# Shaping a minibinder against an anti-sigma factor antagonist

The target is an anti-sigma factor antagonist from a Bacillota bacterium.

Target sequence: MKIDVRVIGRVLVVDILGELDLNTAPSFRDVVEEQLDANPDINDILLVMRYVTFIDSSGLGVILGRYKRLRPHGGNVIVAAPSPQARKALELSGLAGIIPICDTEDEAWAKAVGV

Starting binder: MRRRRLSKKRLQKLLDELLIVMFLAYKGDFEAAEKLAEEIITTYFFKSPEAEELFEIVAEFYRKVLKGELTKEEYEEFIIELFDKFEEFLEEAQ

In silico complex, binder last:
Amino acid sequence: MKIDVRVIGRVLVVDILGELDLNTAPSFRDVVEEQLDANPDINDILLVMRYVTFIDSSGLGVILGRYKRLRPHGGNVIVAAPSPQARKALELSGLAGIIPICDTEDEAWAKAVGV
Amino acid sequence: MRRRRLSKKRLQKLLDELLIVMFLAYKGDFEAAEKLAEEIITTYFFKSPEAEELFEIVAEFYRKVLKGELTKEEYEEFIIELFDKFEEFLEEAQ
């Protein structure tokens, strides 16, 4: 798994490549938490999941954990351009009703910045 | 030494299947939901306290669905509760 992070305004953009599973979920959590701790003004997380090849319950759980962290301050987690595997996992778990899914990064960006 | 707790891998599989049961029931496909739930119960029938606690959450959810009382927000709360309990057990698993 590779994780790329960028802070743009009040949005943390997270690009995930490969597997987000029991083995890699702690690394995802630690990377994102470090960014949130260092940048308290971040309001939203935009997760680009275009190249996610596999995701399991551990991966879904750490995504939900980031949502739970942002929710008290009115922030969101938004999934952008998910691979077919990531989309299916989010839909079957019911998380797609909690975490918005956008087909494109532009659409997700507009949602994250409120336009 | 024998352990009665589920492995991390089996706990993940149980969570995945229970989430699907809840999804099917929420969509009104009760036949599919009950068939899958029966398979899960058969698999964990004896000696899995993690399974029993997760089953209780899904059972409460299912009772609300059957009574026609479940809102979308409550469905989402049950999803969150199920993941919270799973993560608690995942930290305890070896």
């Amino acid at each position: 798994m590779k994780i790329d992070v960028r802070v743009i305004g009040r949005v943390l953009v997270v690009d995930i490549l490969g597997e987000l599973d029991l083995n890699t979920a702690p690394s995802f959590r630690d990377v994102v938490e470090e960014q949130l701790d260092a940048n308290p003004d971040i309001n939203d997380i935009l997760l680009v999941m275009r190249y996610v090849t596999f995701i399991d319950s551990s991966g879904l759980g750490v995504i939900l954990g980031r949502y739970k962290r942002l929710r008290p301050h009115g922030g969101n987690v938004i999934v952008a351009a998910p691979s077919p595997q990531a989309r299916k996992a989010l839909e079957l778990s019911g998380l797609a009703g909690i975490i918005p899914i956008c087909d494109t990064e532009d659409e997700a960006w507009a949602k994250a910045v409120g336009v | 030494m024998r352990r009665r707790r589920l492995s991390k891998k089996r706990l993940q599989k149980l969570l995945d299947e229970l989430l699907i049961v809840m999804f099917l029931a929420y969509k009104g496909d009760f036949e599919a939901a009950e068939k899958l739930a029966e398979e899960i119960i058969t698999t964990y029938f004896f000696k899995s306290p993690e399974a029993e606690e997760l089953f209780e959450i899904v059972a409460e959810f299912y009772r609300k669905v059957l009574k026609g009382e479940l809102t979308k927000e409550e469905y989402e709360e049950f999803i969150i509760e199920l993941f919270d309990k799973f993560e608690e057990f995942l930290e305890e698993a070896q």

Every structure and binding outcome here is a computed prediction, not a measurement.

## Around target Ser57, Gly61 and Leu92

Round 1 changes binder Phe86 to Ser, removing a ring on helix 4 that rests against target Ser57. The variant shows no real gain or loss in predicted binding, so the starting design remains the current lead. Ser86 finds no lasting partner, and nearby contacts rearrange: binder Phe83 reaches target Ser57, while binder Lys8 and Gln12 leave target Leu22. These shifts may offset one another.

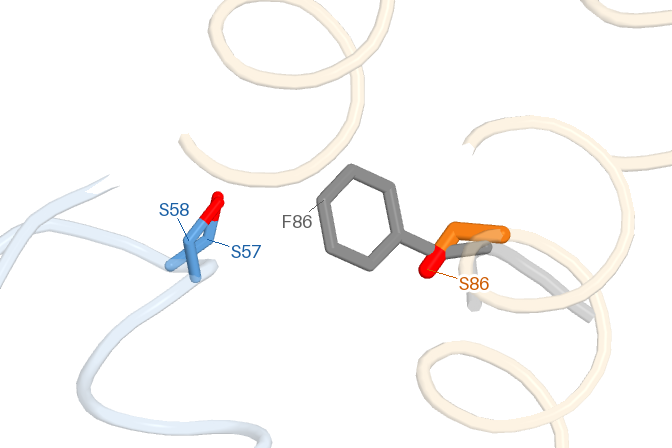
Binder Phe86 to Ser beside target Ser57 and Ser58, with the old side chain gray, the new one orange and target residues blue. These views use one predicted model apiece and draw its polar contacts as dashes; only those that persist from model to model count as bonds in the text.

Round 2 changes binder Glu87 to Met, where helix 4 only grazes target Gly61 and Val62. The predicted verdict is a gain, and this becomes the current lead. Met87 settles against target Gly61 and binder Asp84 against target Lys68, though binder Asp16 loses its hydrogen bond to target Ser57. Glycine leaves the target helix exposed, and a flexible nonpolar chain probably covers it better than a carboxylate, which prefers water.

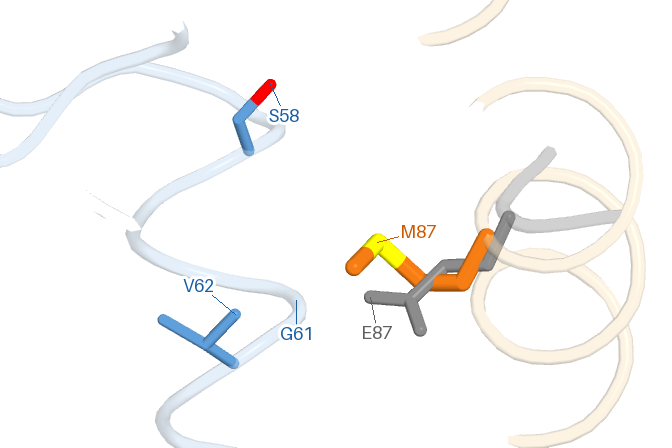
Binder Glu87 to Met, with target Ser58, Gly61 and Val62.

Round 3 changes binder Phe23 to Tyr, adding a hydroxyl to a helix 1 ring that brushes target Leu92. Modelled engagement is comparable to the current lead's, and Phe23 stays. The tyrosine makes no persistent contact, suggesting that the light touch here contributes little.

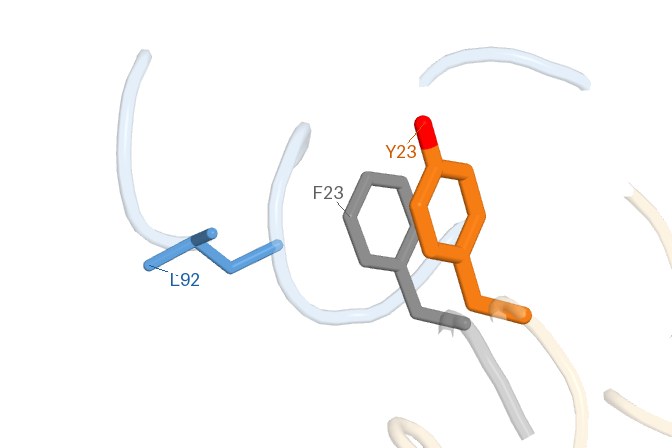
Binder Phe23 to Tyr near target Leu92.

## The target's Leu22 patch and a binder loop

Round 4 changes binder Gln12 to Arg on helix 1. The glutamine lies against target Leu22 and hydrogen-bonds to target Asp56 and Ser58. The binder with Arg12 is predicted to be far weaker than the current lead and is discarded. It cannot be placed reliably on the target, so its contacts are unknown. The long, charged side chain may be hard to accommodate here.

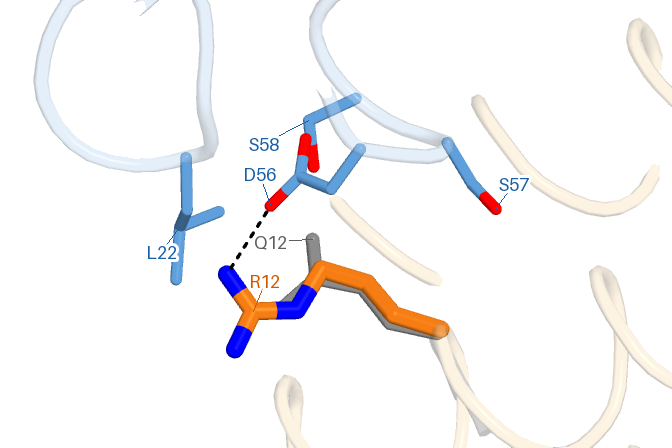
Binder Gln12 to Arg, with target Leu22, Asp56, Ser57 and Ser58.

Round 5 changes binder Leu90 to Tyr, where helix 4 meets Leu22 in a target loop. The change is expected to make binding much looser, so Leu90 stays. No dependable bound arrangement emerges. Perhaps a large ring with a polar tip matches the target's leucine less well than a compact aliphatic group does.

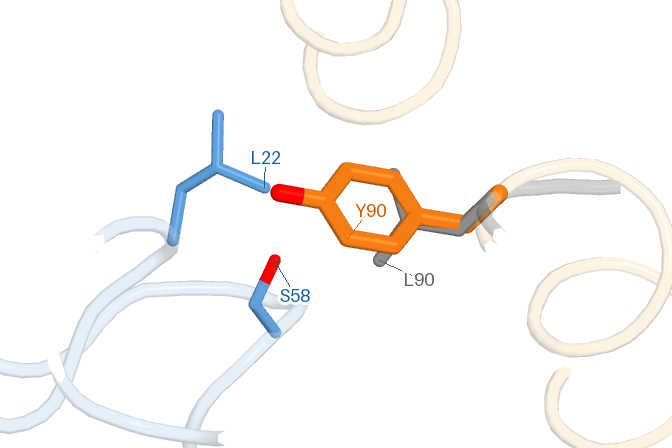
Binder Leu90 to Tyr, superimposed on the earlier design's pose, with target Leu22 and Ser58.

Round 6 changes binder Phe86 to Leu, replacing the ring on target Ser57 with a branched chain. Predicted binding drops, and the change is set aside. Leu86 still touches that serine, so the contacts do not explain the loss. Smaller size alone is an unlikely cause, since the starting design tolerates serine here.

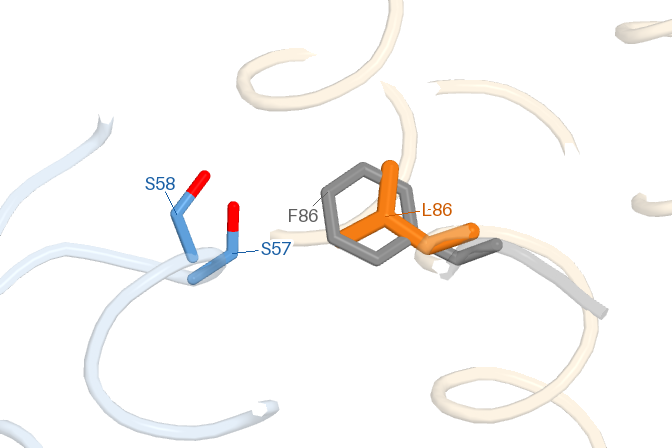
Binder Phe86 to Leu beside target Ser57 and Ser58.

Round 7 changes binder Phe45 to Gly, at a loop position with no stable target contact. The variant is predicted to bind about as well as the current lead and is not adopted. Gly45 also stays clear of the target, which probably explains why losing a whole ring matters so little.

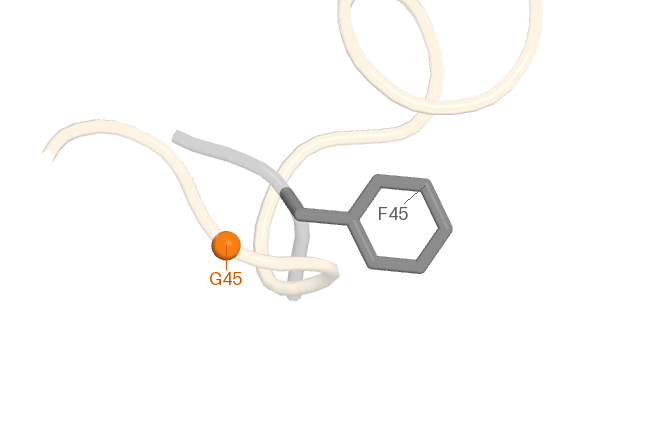
Binder Phe45 to Gly, with no target residue close enough to show.

Round 8 changes binder Gln12 to Gly, removing the side chain that meets target Leu22, Asp56 and Ser58. The computed verdict is neutral, and Gln12 stays. Gly12 only skims target Ser57, while binder Asp16 regains its hydrogen bond to that serine, perhaps in compensation. Position 12 seems to tolerate losing its side chain more readily than taking on arginine.

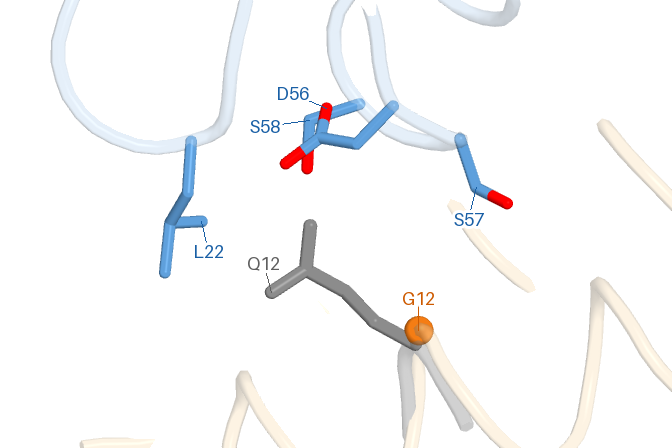
Binder Gln12 to Gly, with target Leu22, Asp56, Ser57 and Ser58.

## The target surface around Leu64, Ser93 and Ile98

Round 9 changes binder Phe83 to Val. This helix 4 ring nestles among target Leu60, Gly61, Leu64 and Leu95. Predicted engagement is sharply reduced relative to the current lead, which keeps Phe83. The variant has no trustworthy placement on the target. Valine is probably too short to fill this hydrophobic patch, and its β-branching also suits helices less well.

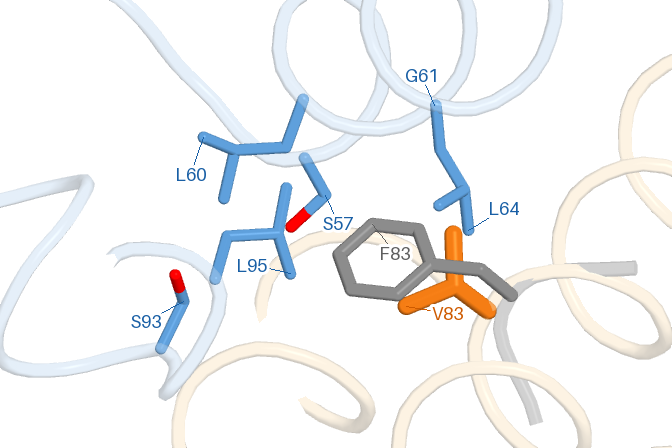
Binder Phe83 to Val among target residues including Leu60, Gly61, Leu64 and Leu95.

Round 10 changes binder Glu76 to Asn, where helix 4 leans on target Ile98. The binder with Asn76 is predicted to be stronger and becomes the current lead. Asparagine keeps that contact and hydrogen-bonds to the backbone of target Gly97. Unlike a carboxylate, its amide can donate a hydrogen bond, and removing a charge beside isoleucine may also help.

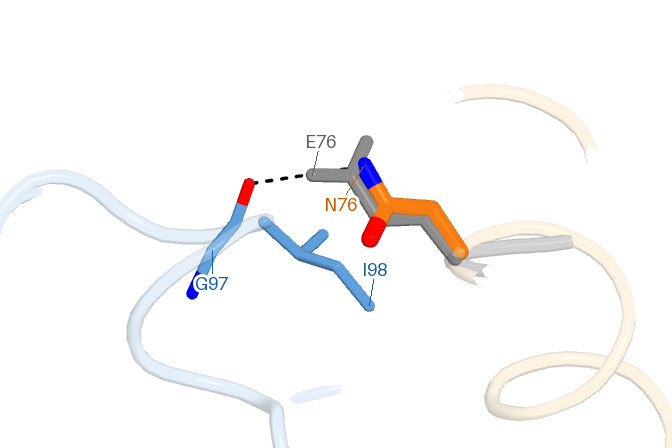
Binder Glu76 to Asn, with target Gly97 and Ile98.

Round 11 changes binder Leu19 to Arg, at a helix 1 position resting on target Ser93. This is expected to make a far looser binder, and Leu19 stays. Arg19 keeps the contact and hydrogen-bonds to the backbone of target Leu92 and Ser93, but binder Ile79 loses touch with target Gly94. The new bonds may not repay the cost of partly burying a charge and disturbing nearby packing.

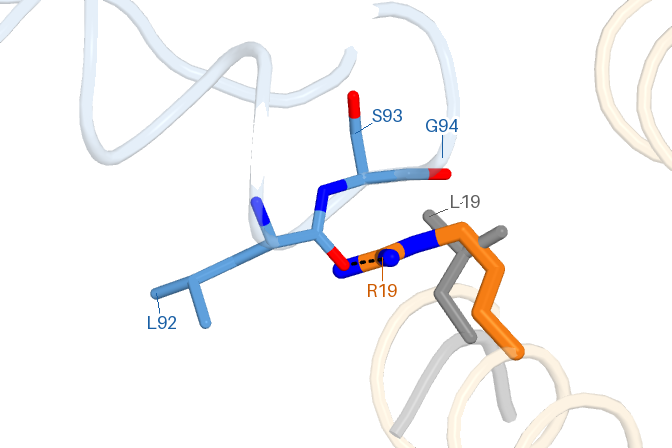
Binder Leu19 to Arg beside target Leu92, Ser93 and Gly94.

## Target Leu22, Asp56 and Ser58

Round 12 changes binder Gln12 to Arg, now in the lead carrying Asn76. Here the glutamine touches target Leu22 and hydrogen-bonds to target Asp56. Predicted binding drops steeply, and the lead is unchanged. Arg12 lies against both residues and forms a salt bridge with the aspartate, while binder Asp16 hydrogen-bonds to target Ser57. These favorable-looking contacts do not explain the loss. Confining arginine and stripping away its water may cost more than the salt bridge returns.

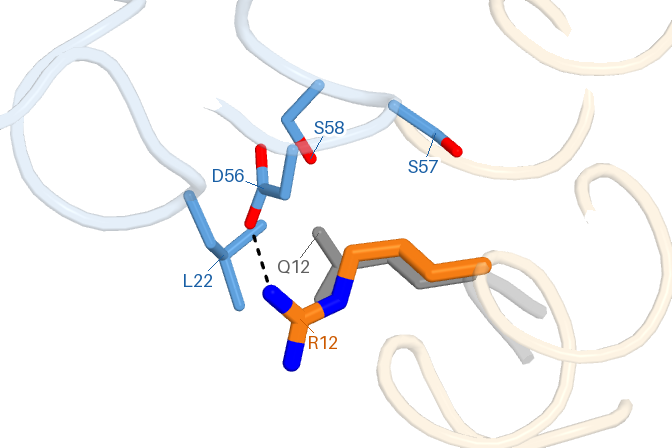
Binder Gln12 to Arg near target Leu22, Asp56, Ser57 and Ser58.

Round 13 changes binder Leu90 to Tyr in the same lead, where the leucine contacts target Leu22 and Ser58. The variant is predicted to bind far worse and is dropped. Tyr90 keeps the same partners, so the contacts offer no explanation. Together with round 5, the result suggests that the ring's shape or polarity is unwelcome.

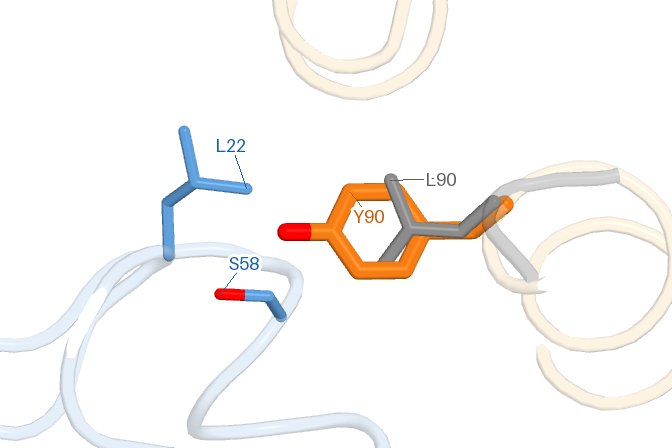
Binder Leu90 to Tyr, with target Leu22 and Ser58.

## Along the binder's helices and loop

Round 14 changes binder Ile80 to Val, shortening a helix 4 side chain that touches target Leu64, Lys68 and Ile98. The predicted verdict is a loss, so Ile80 stays. Val80 still meets target Leu64 and Lys68 but no longer reaches Ile98. Isoleucine's extra carbon probably lets it span this surface.

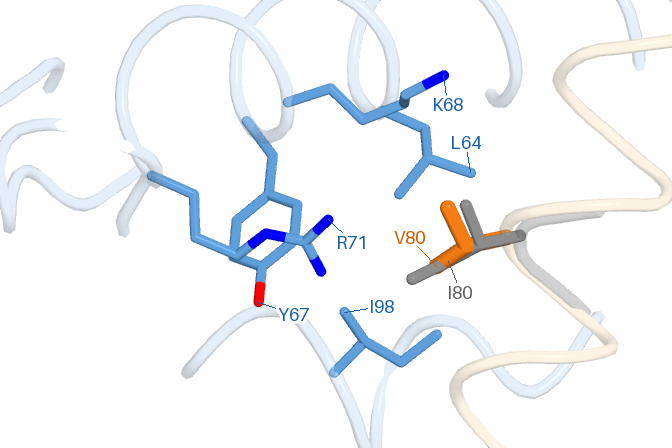
Binder Ile80 to Val, with target Leu64, Tyr67, Lys68, Arg71 and Ile98.

Round 15 changes binder Leu15 to Ala, where helix 1 sits against target Ser57. Modelled engagement is greatly improved, and the variant becomes the current lead. Ala15 hardly reaches that serine, but binder Gln12 and Asp16 gain hydrogen bonds to it involving backbone atoms. Gln12 also trades its hydrogen bond to target Asp56 for packing, while binder Asp84 and Leu90 lose packing against target Lys68 and Ser58, respectively. A small, helix-favoring residue may let its neighbors settle more comfortably around the serine.

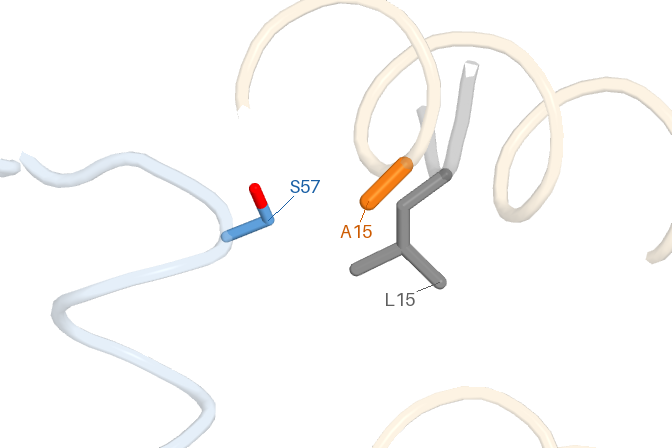
Binder Leu15 to Ala beside target Ser57.

Round 16 changes binder Lys47 to Pro, at a loop position with no sustained target contact. The change is predicted to leave binding neither tighter nor looser, and it is not kept. Pro47 also lies away from the target, so any stiffening of the loop seems unimportant to the interface.

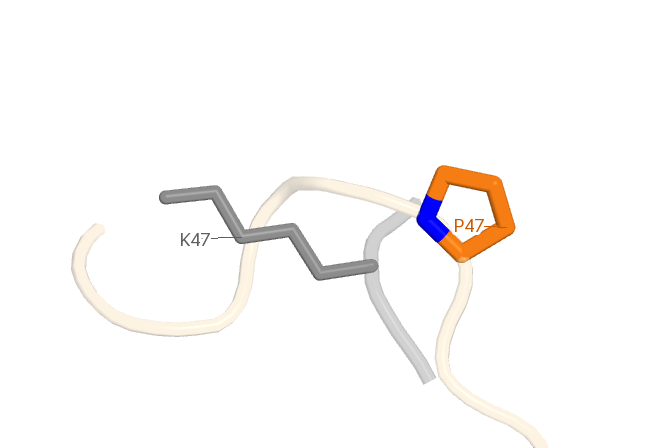
Binder Lys47 to Pro, with no target residue near enough to draw.

## The whole interface

The best design carries Glu87 to Met, Glu76 to Asn and Leu15 to Ala. Its interface is modelled with confidence, and it is predicted to bind far better than the starting design.

Final binder: MRRRRLSKKRLQKLADELLIVMFLAYKGDFEAAEKLAEEIITTYFFKSPEAEELFEIVAEFYRKVLKGELTKEEYNEFIIELFDKFMEFLEEAQ

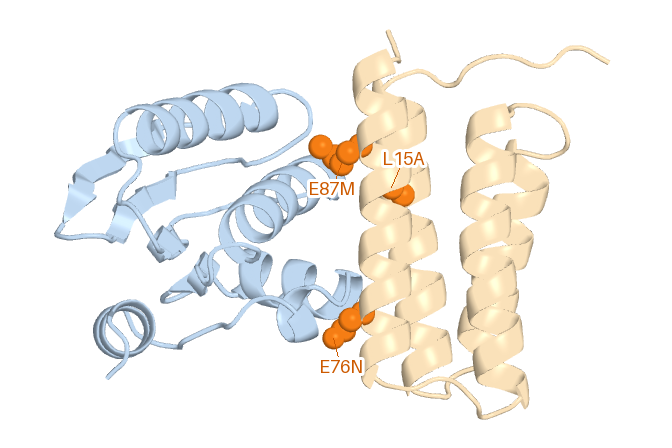
The final complex, with the target pale blue, the binder pale orange and the changed binder side chains Ala15, Asn76 and Met87 as orange spheres.

The predictions favor a nonpolar face on binder helix 4. At its center, the large Phe83 ring covers target Leu60, Gly61, Leu64 and Leu95, while binder Ile80 reaches from target Leu64 to Ile98. Binder Met87 suits target Gly61, and binder Leu90 suits target Leu22. At binder position 76, neutral asparagine is preferred to glutamate, although its hydrogen bond to target Gly97 does not persist in the final model.

On binder helix 1, the predictions favor a small residue at 15 and nonpolar leucine at 19, with Gln12 and Asp16 hydrogen-bonding to target Ser57. The changes tried at binder positions 23, 45 and 47 make little difference. The binder substitutions to avoid are valine at 80 or 83, leucine at 86, tyrosine at 90, and arginine at 12 or 19, even where arginine offers a new salt bridge or hydrogen bond.